# A minibinder against 7,8-dihydroneopterin aldolase

The target was 7,8-dihydroneopterin aldolase from Enterobacterales.

Target sequence: MDIIFIEQLVIFTTIGIYDWEKNIKQKLILDVEMMWDKNLSNNRDDIDNYLNYSDVSEAILTYLTDNHFLLIEKVAEGVANLLMKKFGCPGVYIKVSKPNAVAQAKQVGIKIKRGLFLKNLI

Starting binder sequence: GIFEDLAREVLKNPKDANDVGLKAIKLFREYLEKNGLSEEDYQEELSEFVLRVLNEYRRRKRQQ

Computed backbone of the complex, before any changes:
Amino acid sequence: MDIIFIEQLVIFTTIGIYDWEKNIKQKLILDVEMMWDKNLSNNRDDIDNYLNYSDVSEAILTYLTDNHFLLIEKVAEGVANLLMKKFGCPGVYIKVSKPNAVAQAKQVGIKIKRGLFLKNLI
Amino acid sequence: GIFEDLAREVLKNPKDANDVGLKAIKLFREYLEKNGLSEEDYQEELSEFVLRVLNEYRRRKRQQ
């Protein structure tokens, strides 16, 4: 089982509960790891079953641009569900970071693991 | 610099965090317009400015 990853995917989206947050787009940074079984590609569908990180990145960008979120936890959960359903990956790791949101911290965020990823991250 | 001057203006009579955020957005947008700059090209700078001003507001409240 291989891991395909995307690091530091930069997104500008509307996120948050306050009126000022609804008036601008804020920077979020995503790190994504997806489990992928390359052994499923033993026939003419090899290329069609290949997990394309450009398609993954575009799907994430489109999803986050087309939706508005109140909480970064919902961003992480939504992206995880999107990737598992659209690309059929058996497990994902998602980290969503919001830089400069707390003065004493460079960034704050959430890390989630879904599907089979919990067994393979030790 | 200019962002320190804008921040000082925003923080003169702050009502609450939401008021500070909205005023920071307004003043930054006015600065961009006055200088012929597009907000689309400065989204990161705008959001970072607003967050920095809000963080200063919260710092001042903690020092009461």

All structures and binding changes described here were predicted by computer, and none was measured in the lab.

## Along the binder's third helix

Round 1 introduced L46F in helix 3, where the binder's Leu46 had rested against target Ile24. The predicted outlook for binding was positive, and the variant became the template, the design on which further mutations were made. Phe46 still met Ile24, but new contacts appeared nearby: binder Val50 also reached Ile24, and binder Ile25 reached target Asn23. The larger ring probably filled out the hydrophobic cluster around Ile24, helping its neighbours settle against this target loop.

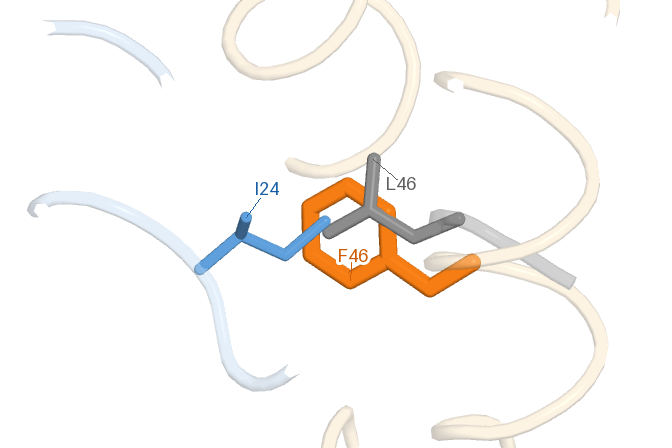
L46F beside target Ile24, with the old side chain in gray, the new one in orange and the target's residues in blue. Only one of the repeated predictions is pictured each time, with dashes for its possible hydrogen bonds; a bond that most other predictions lack is treated as absent in the text.

Round 2 tested E44D in the same helix. Glu44 had leaned on target Phe12 and Lys27, forming a salt bridge with the lysine. What the mutation did to predicted binding was leave it about as it was, so the template stood. Aspartate carries the same charge on a shorter side chain, and it preserved both the packing and the salt bridge. Glutamate's extra reach was apparently unnecessary.

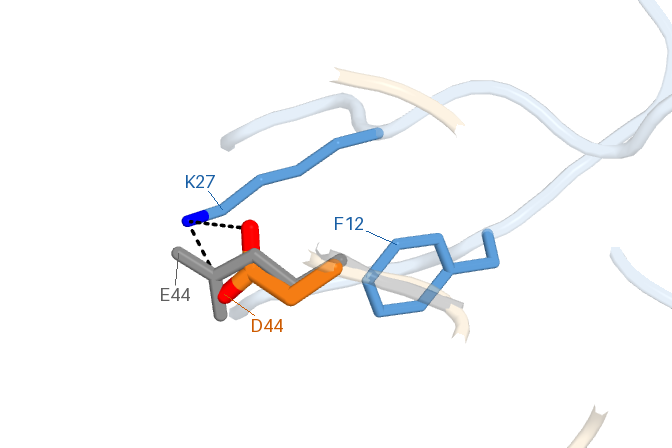
E44D with target Phe12 and Lys27.

Round 3 made Q43L next door, where Gln43 had lain against target Phe12. Owing to this mutation, the complex was predicted to strengthen, and Leu43 was carried forward. It stayed on Phe12 and added contact with target Lys25. A leucine likely suited this surface better than a polar amide because both partners offer nonpolar carbon: the ring of the phenylalanine and the long stem beneath the lysine's charged tip.

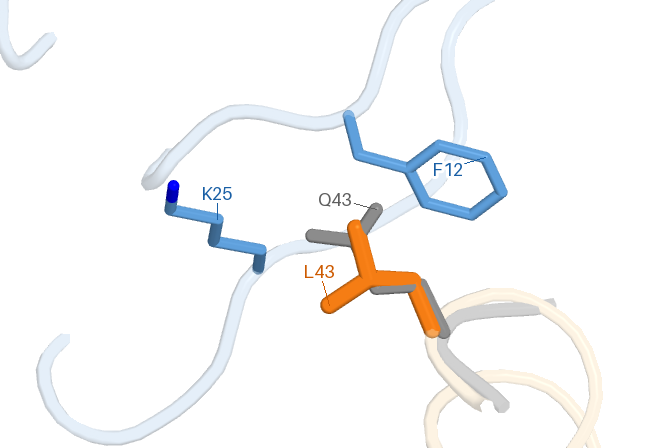
Q43L with target Phe12 and Lys25.

In round 4 the binder was altered by N55H, farther along helix 3. Asn55 had formed a hydrogen bond to the backbone of target Asn100 and touched Ala103. The modelled grip tightened, and His55 joined the template. Histidine retained those interactions while extending to target Val102. Its small ring can both hydrogen-bond and present a flat face, which probably let it cover more of the loop without giving up the polar anchor.

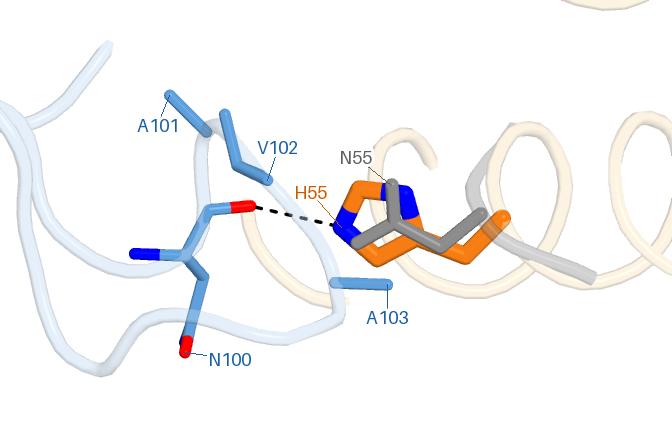
N55H with the target loop from Asn100 to Ala103.

## The start of helix 2 and the loop before it

Round 5 combined K15R, N18D and E48D. Neither Lys15, in a binder loop, nor Glu48, in helix 3, had made lasting contact with the target. Asn18, in helix 2, had hydrogen-bonded to the backbone of target Asp19 and Trp20. The prediction classed the trio as affinity-neutral, and it was not kept. Arg15 remained uninvolved, and Asp48 only grazed target Asn100. Asp18 kept the backbone bonds and pressed against Asp19, bringing like charges together. A neutral total could have concealed opposing effects among the mutations.

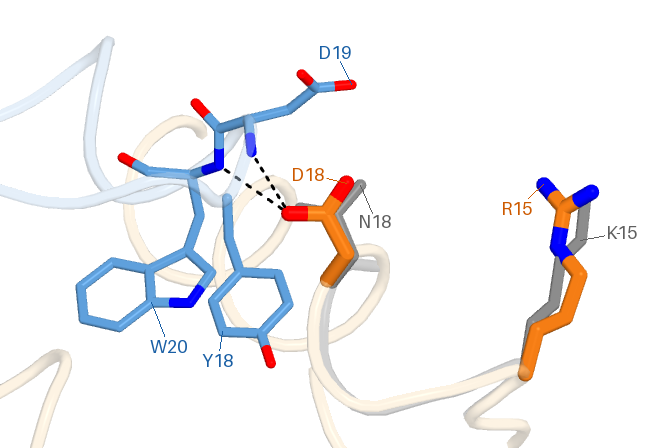
N18D and K15R, shown with target Tyr18, Asp19 and Trp20.

Round 6 examined N18D alone, again replacing the asparagine that held the backbone of target Asp19 and Trp20. The variant was predicted to bind about as strongly as the template, which stayed in place. The backbone bonds survived, as did the close approach to Asp19 seen in round 5. Either side chain can accept hydrogen bonds from backbone NH groups, and any benefit from the added contact may have been offset by charge repulsion.

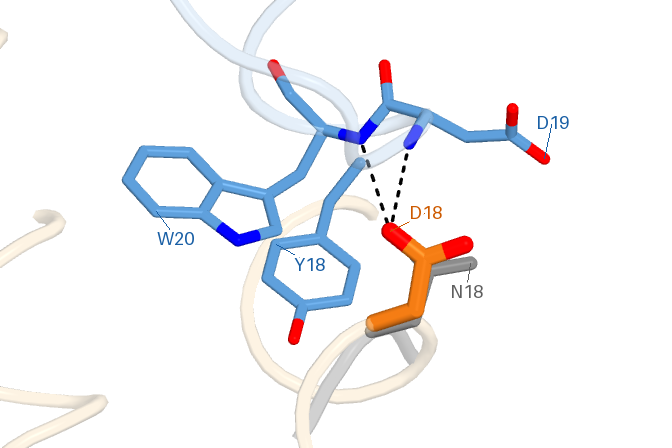
N18D with target Tyr18, Asp19 and Trp20.

Round 7 took K15R by itself, at the loop position that had no regular partner on the target. Its predicted binding outlook was neutral, and Lys15 was retained. Arginine found no partner either. Exchanging one long, positive side chain for another away from the interface presumably changed little that the target could sense.

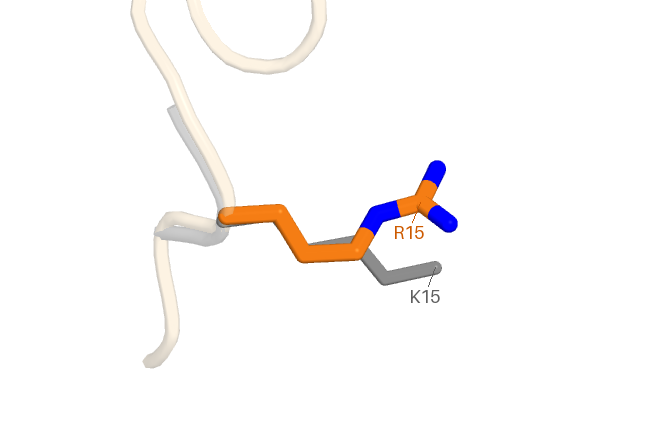
K15R, with no target residue near enough to be drawn.

## The target-facing side of helix 3

Round 8 brought S47A. Ser47 had sat within glancing distance of target Phe12 and the stretch from Ile24 to Lys27. The computed effect was to leave binding roughly unchanged, and the mutation was not adopted. Ala47 still brushed Ile24, Lys25 and Gln26. The serine hydroxyl therefore seemed dispensable, with either small side chain fitting the space.

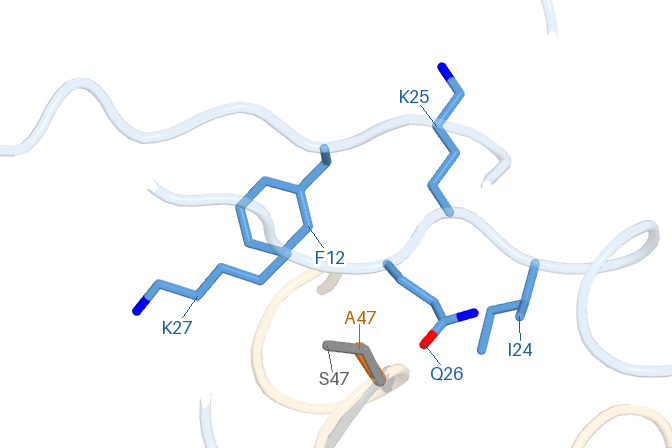
S47A with target Phe12 and Ile24 through Lys27.

Round 9 tried H55Y, replacing the histidine that bonded to the backbone of target Asn100 and lay against Val102 and Ala103. With this mutation the modelled complex weakened, so His55 stayed. Tyr55 held on to Ala103 only, and binder Leu51 also lost its contact with Asn100. Tyrosine's hydroxyl sits much farther out than the polar atoms of asparagine or histidine. It probably could not make their backbone bond, and its bulk may have nudged the helix away from the loop.

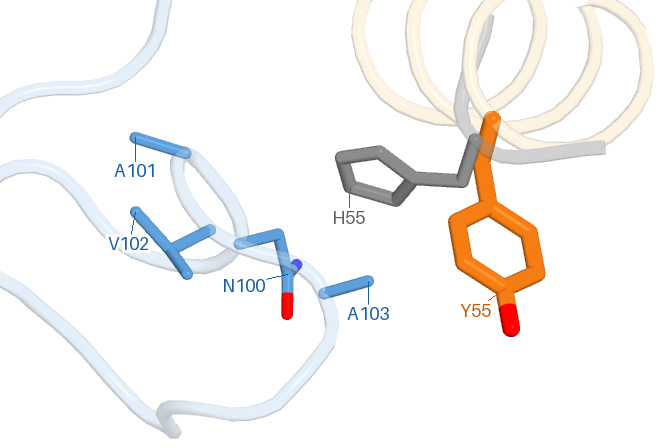
H55Y with target Asn100, Ala101, Val102 and Ala103.

Round 10 altered the binder by F46L, returning leucine to the spot where phenylalanine met target Ile24. The predicted grip loosened, and the template kept Phe46. Leu46 still touched Ile24, and binder Ser47 gained contact with target Gln26. However, the contacts from binder Ile25 to Asn23 and from binder Val50 to Ile24 vanished. These were the ones gained in round 1, supporting the idea that the ring helped partly through its neighbours.

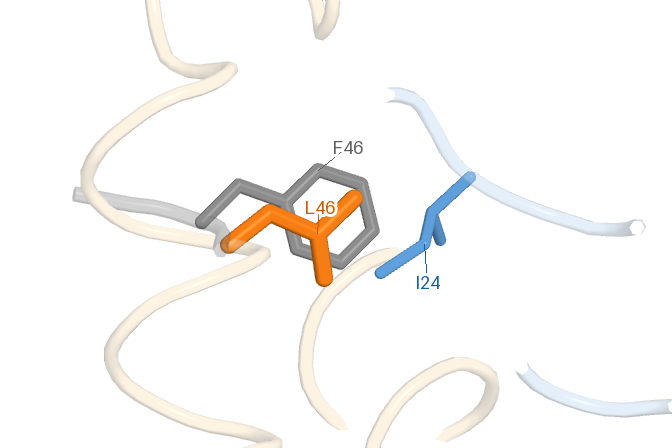
F46L beside target Ile24.

Round 11 made E44G, removing the side chain that touched target Phe12 and formed the salt bridge with Lys27. The variant was classed as neutral for predicted affinity, and Glu44 remained. Gly44 had no salt bridge and only skimmed Phe12. This suggested that the charge pair contributed little overall, as often happens when water competes for both partners. An interaction can look convincing in a structure and still be expendable.

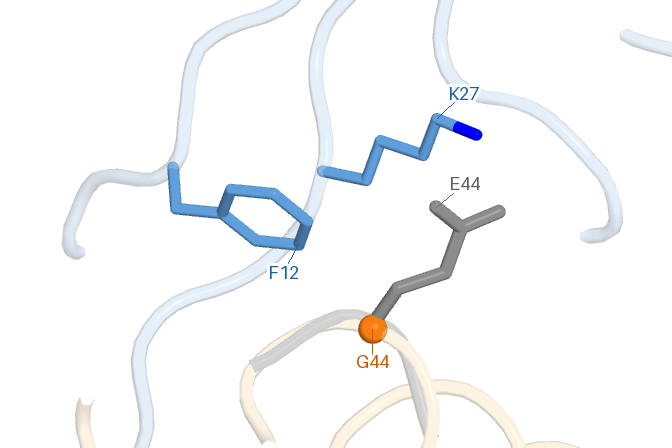
E44G with target Phe12 and Lys27.

Round 12 put E44Y at the same position, opposite target Phe12 and Lys27. This variant was expected to bind less strongly than the template and was set aside. Tyr44 lay against Phe12 without engaging Lys27, while binder Glu48 picked up a hydrogen bond to target Asn100. The missing salt bridge was an unlikely explanation, since glycine had lacked it too. More plausibly, the bulky ring disturbed the way the helix sat.

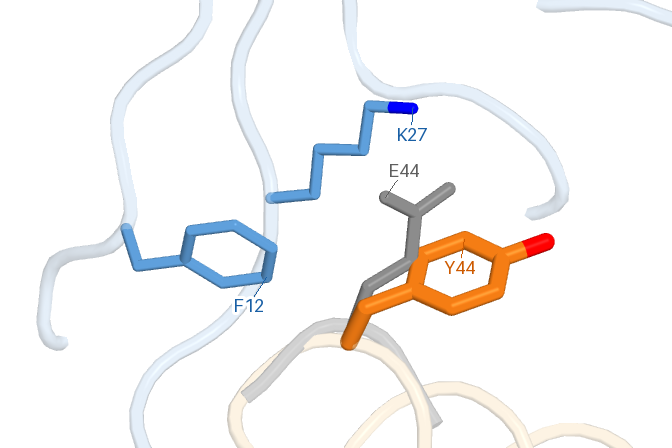
E44Y with target Phe12 and Lys27.

## Helices 2 and 3 across the interface

Round 13 combined A17V and I25F in helix 2 with F46H in helix 3. Ala17 had lightly touched target Trp20, Ile25 had nestled against Trp20, Asn23 and Ile24, and Phe46 had met Ile24. The predicted outlook was strongly negative, and the template was unchanged. No reliable bound arrangement emerged, so new contacts could not be read. Crowding near Trp20 and added polarity near Ile24 were both plausible causes, but no single mutation could be blamed.

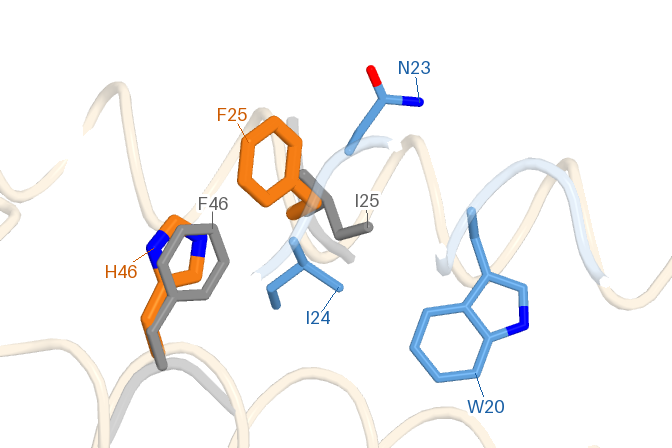
I25F and F46H with target Trp20, Asn23 and Ile24.

Round 14 tested I25K alone, replacing the isoleucine that fitted against target Trp20, Asn23 and Ile24. Its effect was to weaken predicted binding sharply, and Ile25 was kept. Lys25 of the binder still touched Ile24 and formed hydrogen bonds to the backbone of target Trp20 and Lys22, but the packing against Trp20 and Asn23 was gone. The new bonds probably could not repay the loss of a branched hydrophobic side chain and the cost of partly burying a charge.

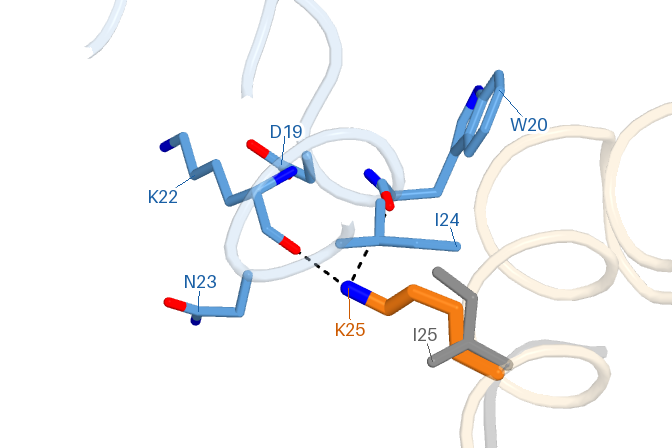
I25K with target Asp19, Trp20, Lys22, Asn23 and Ile24.

Round 15 introduced L43F, where leucine had contacted target Phe12 and Lys25. Owing to the swap, the complex weakened in the prediction, and Leu43 stayed. Phe43 touched the same residues, so the contacts did not explain the decline. Since leucine had outperformed both glutamine and phenylalanine, the site may have preferred a moderately sized, adaptable hydrophobe to a rigid ring.

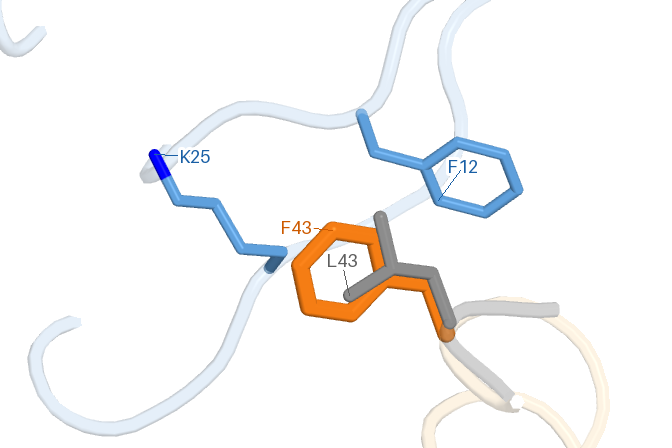
L43F with target Phe12 and Lys25.

In round 16 the binder was altered by L6M, N18D and F28Y. Leu6 in helix 1 and Phe28 in helix 2 had no persistent target contacts, while Asn18 bonded to the backbone of target Asp19 and Trp20. The computed grip tightened, and all three mutations entered the template. Met6 and Tyr28 stayed clear of the target, and Asp18 behaved as before, keeping the backbone bonds while sitting close to Asp19.

The contacts offered no clear explanation. N18D alone had been neutral on the same template, so the gain seemed to need at least one of the other mutations, perhaps through the binder's internal packing. Neither was tested separately.

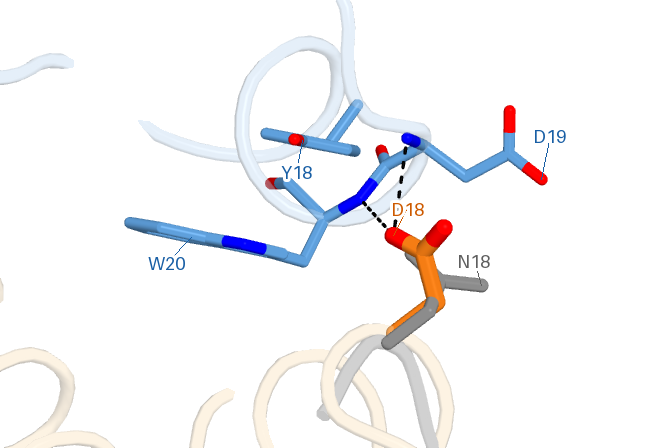
N18D with target Tyr18, Asp19 and Trp20.

Round 17 grouped R29H, E44V and V50W. Arg29 in helix 2 had hydrogen-bonded to the backbone of target Asn23. In helix 3, Glu44 had met Phe12 and Lys27, and Val50 had sat against Trp20 and Ile24. The prediction classed the set as severely affinity-reducing, and it was discarded. The model could not place this binder with confidence. Tryptophan may have overfilled the valine's space, or histidine may have fallen short of Asn23, but the three effects could not be separated.

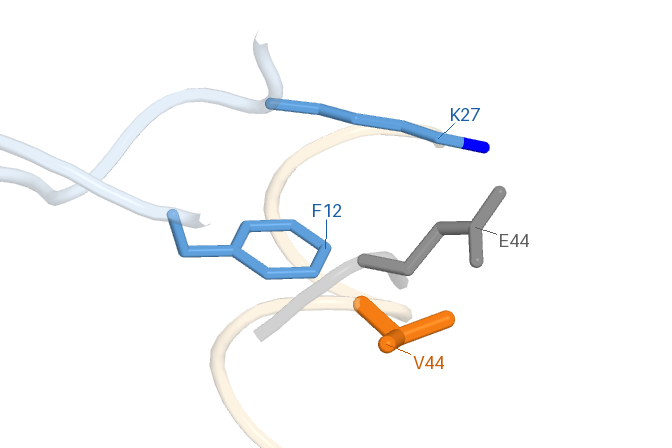
E44V with target Phe12 and Lys27, the variant being laid onto the earlier design's pose.

Round 18 made G21K in helix 2, where Gly21 had just grazed target Trp20. The variant was predicted to bind far less strongly than the template and was dropped. No trustworthy complex was obtained, leaving the reason to inference. Glycine has no side chain and lets a helix pass close to a large ring, so a long, charged lysine may have occupied room that Trp20 needed.

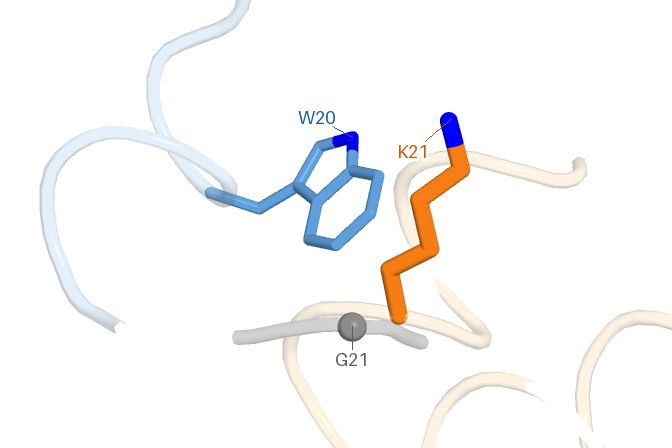
G21K beside target Trp20.

Round 19 combined L22I in helix 2 with E40Q and E44R in helix 3. Leu22 had covered target Asp19, Trp20 and Asn23, Glu40 had brushed target Lys25, and Glu44 had touched Phe12 and paired with Lys27. The predicted outlook was markedly negative, and the template stood. Ile22 retained only Trp20, Gln40 lost touch with the target, and binder Asp18 no longer pressed against Asp19. Arg44 still met Phe12 but placed a positive charge near Lys27. Thinner packing and repulsion could both have contributed, in unknown shares.

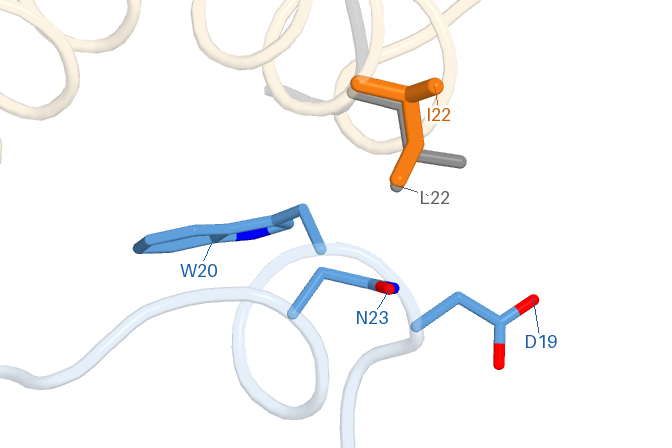
L22I with target Asp19, Trp20 and Asn23.

## What the target wants from a binder

The best design was the template from round 16, carrying L6M, N18D, F28Y, Q43L, L46F and N55H. Its interface was modelled with confidence, and its predicted binding was far better than that of the starting design.

Final binder sequence: GIFEDMAREVLKNPKDADDVGLKAIKLYREYLEKNGLSEEDYLEEFSEFVLRVLHEYRRRKRQQ

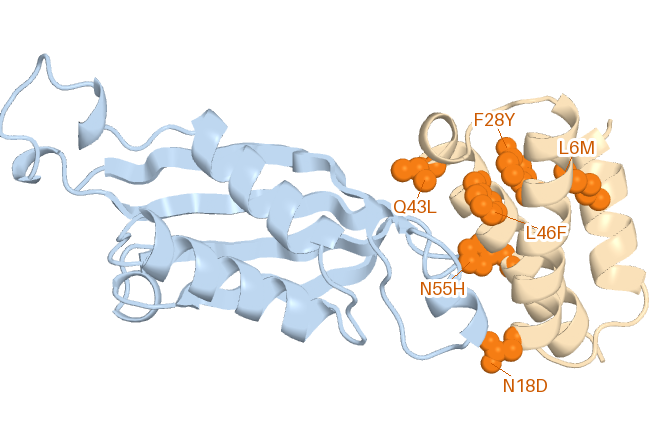
The whole final complex, with the target in pale blue, the binder in pale orange and the side chains that differ from the start as orange spheres.

The predictions favored a close hydrophobic fit around target Trp20 and Ile24, supplied by binder Leu22, Ile25, Phe46, Val50 and Leu54. The clearest preferences were for phenylalanine over leucine at position 46, isoleucine over lysine at 25, and glycine over lysine at 21. Against target Phe12 and Lys25, they favored a medium-sized aliphatic residue at binder position 43.

The polar anchors in the favored design were hydrogen bonds to the target's backbone. Asparagine or aspartate at binder position 18 held Asp19 and Trp20, and Arg29, never varied alone, held Asn23. At position 55, histidine did best, bonding to Asn100 while covering Val102 and Ala103, with binder Leu51 alongside. Position 44 tolerated an acid or glycine, and position 47 accepted serine or alanine.

The predictions argued against lysine in the binder surface facing Trp20, and against large aromatic rings at binder positions 43, 44 and 55. With less certainty, because they appeared only in combinations, they also cautioned against extra bulk at positions 25 and 50 and a positive charge facing target Lys27.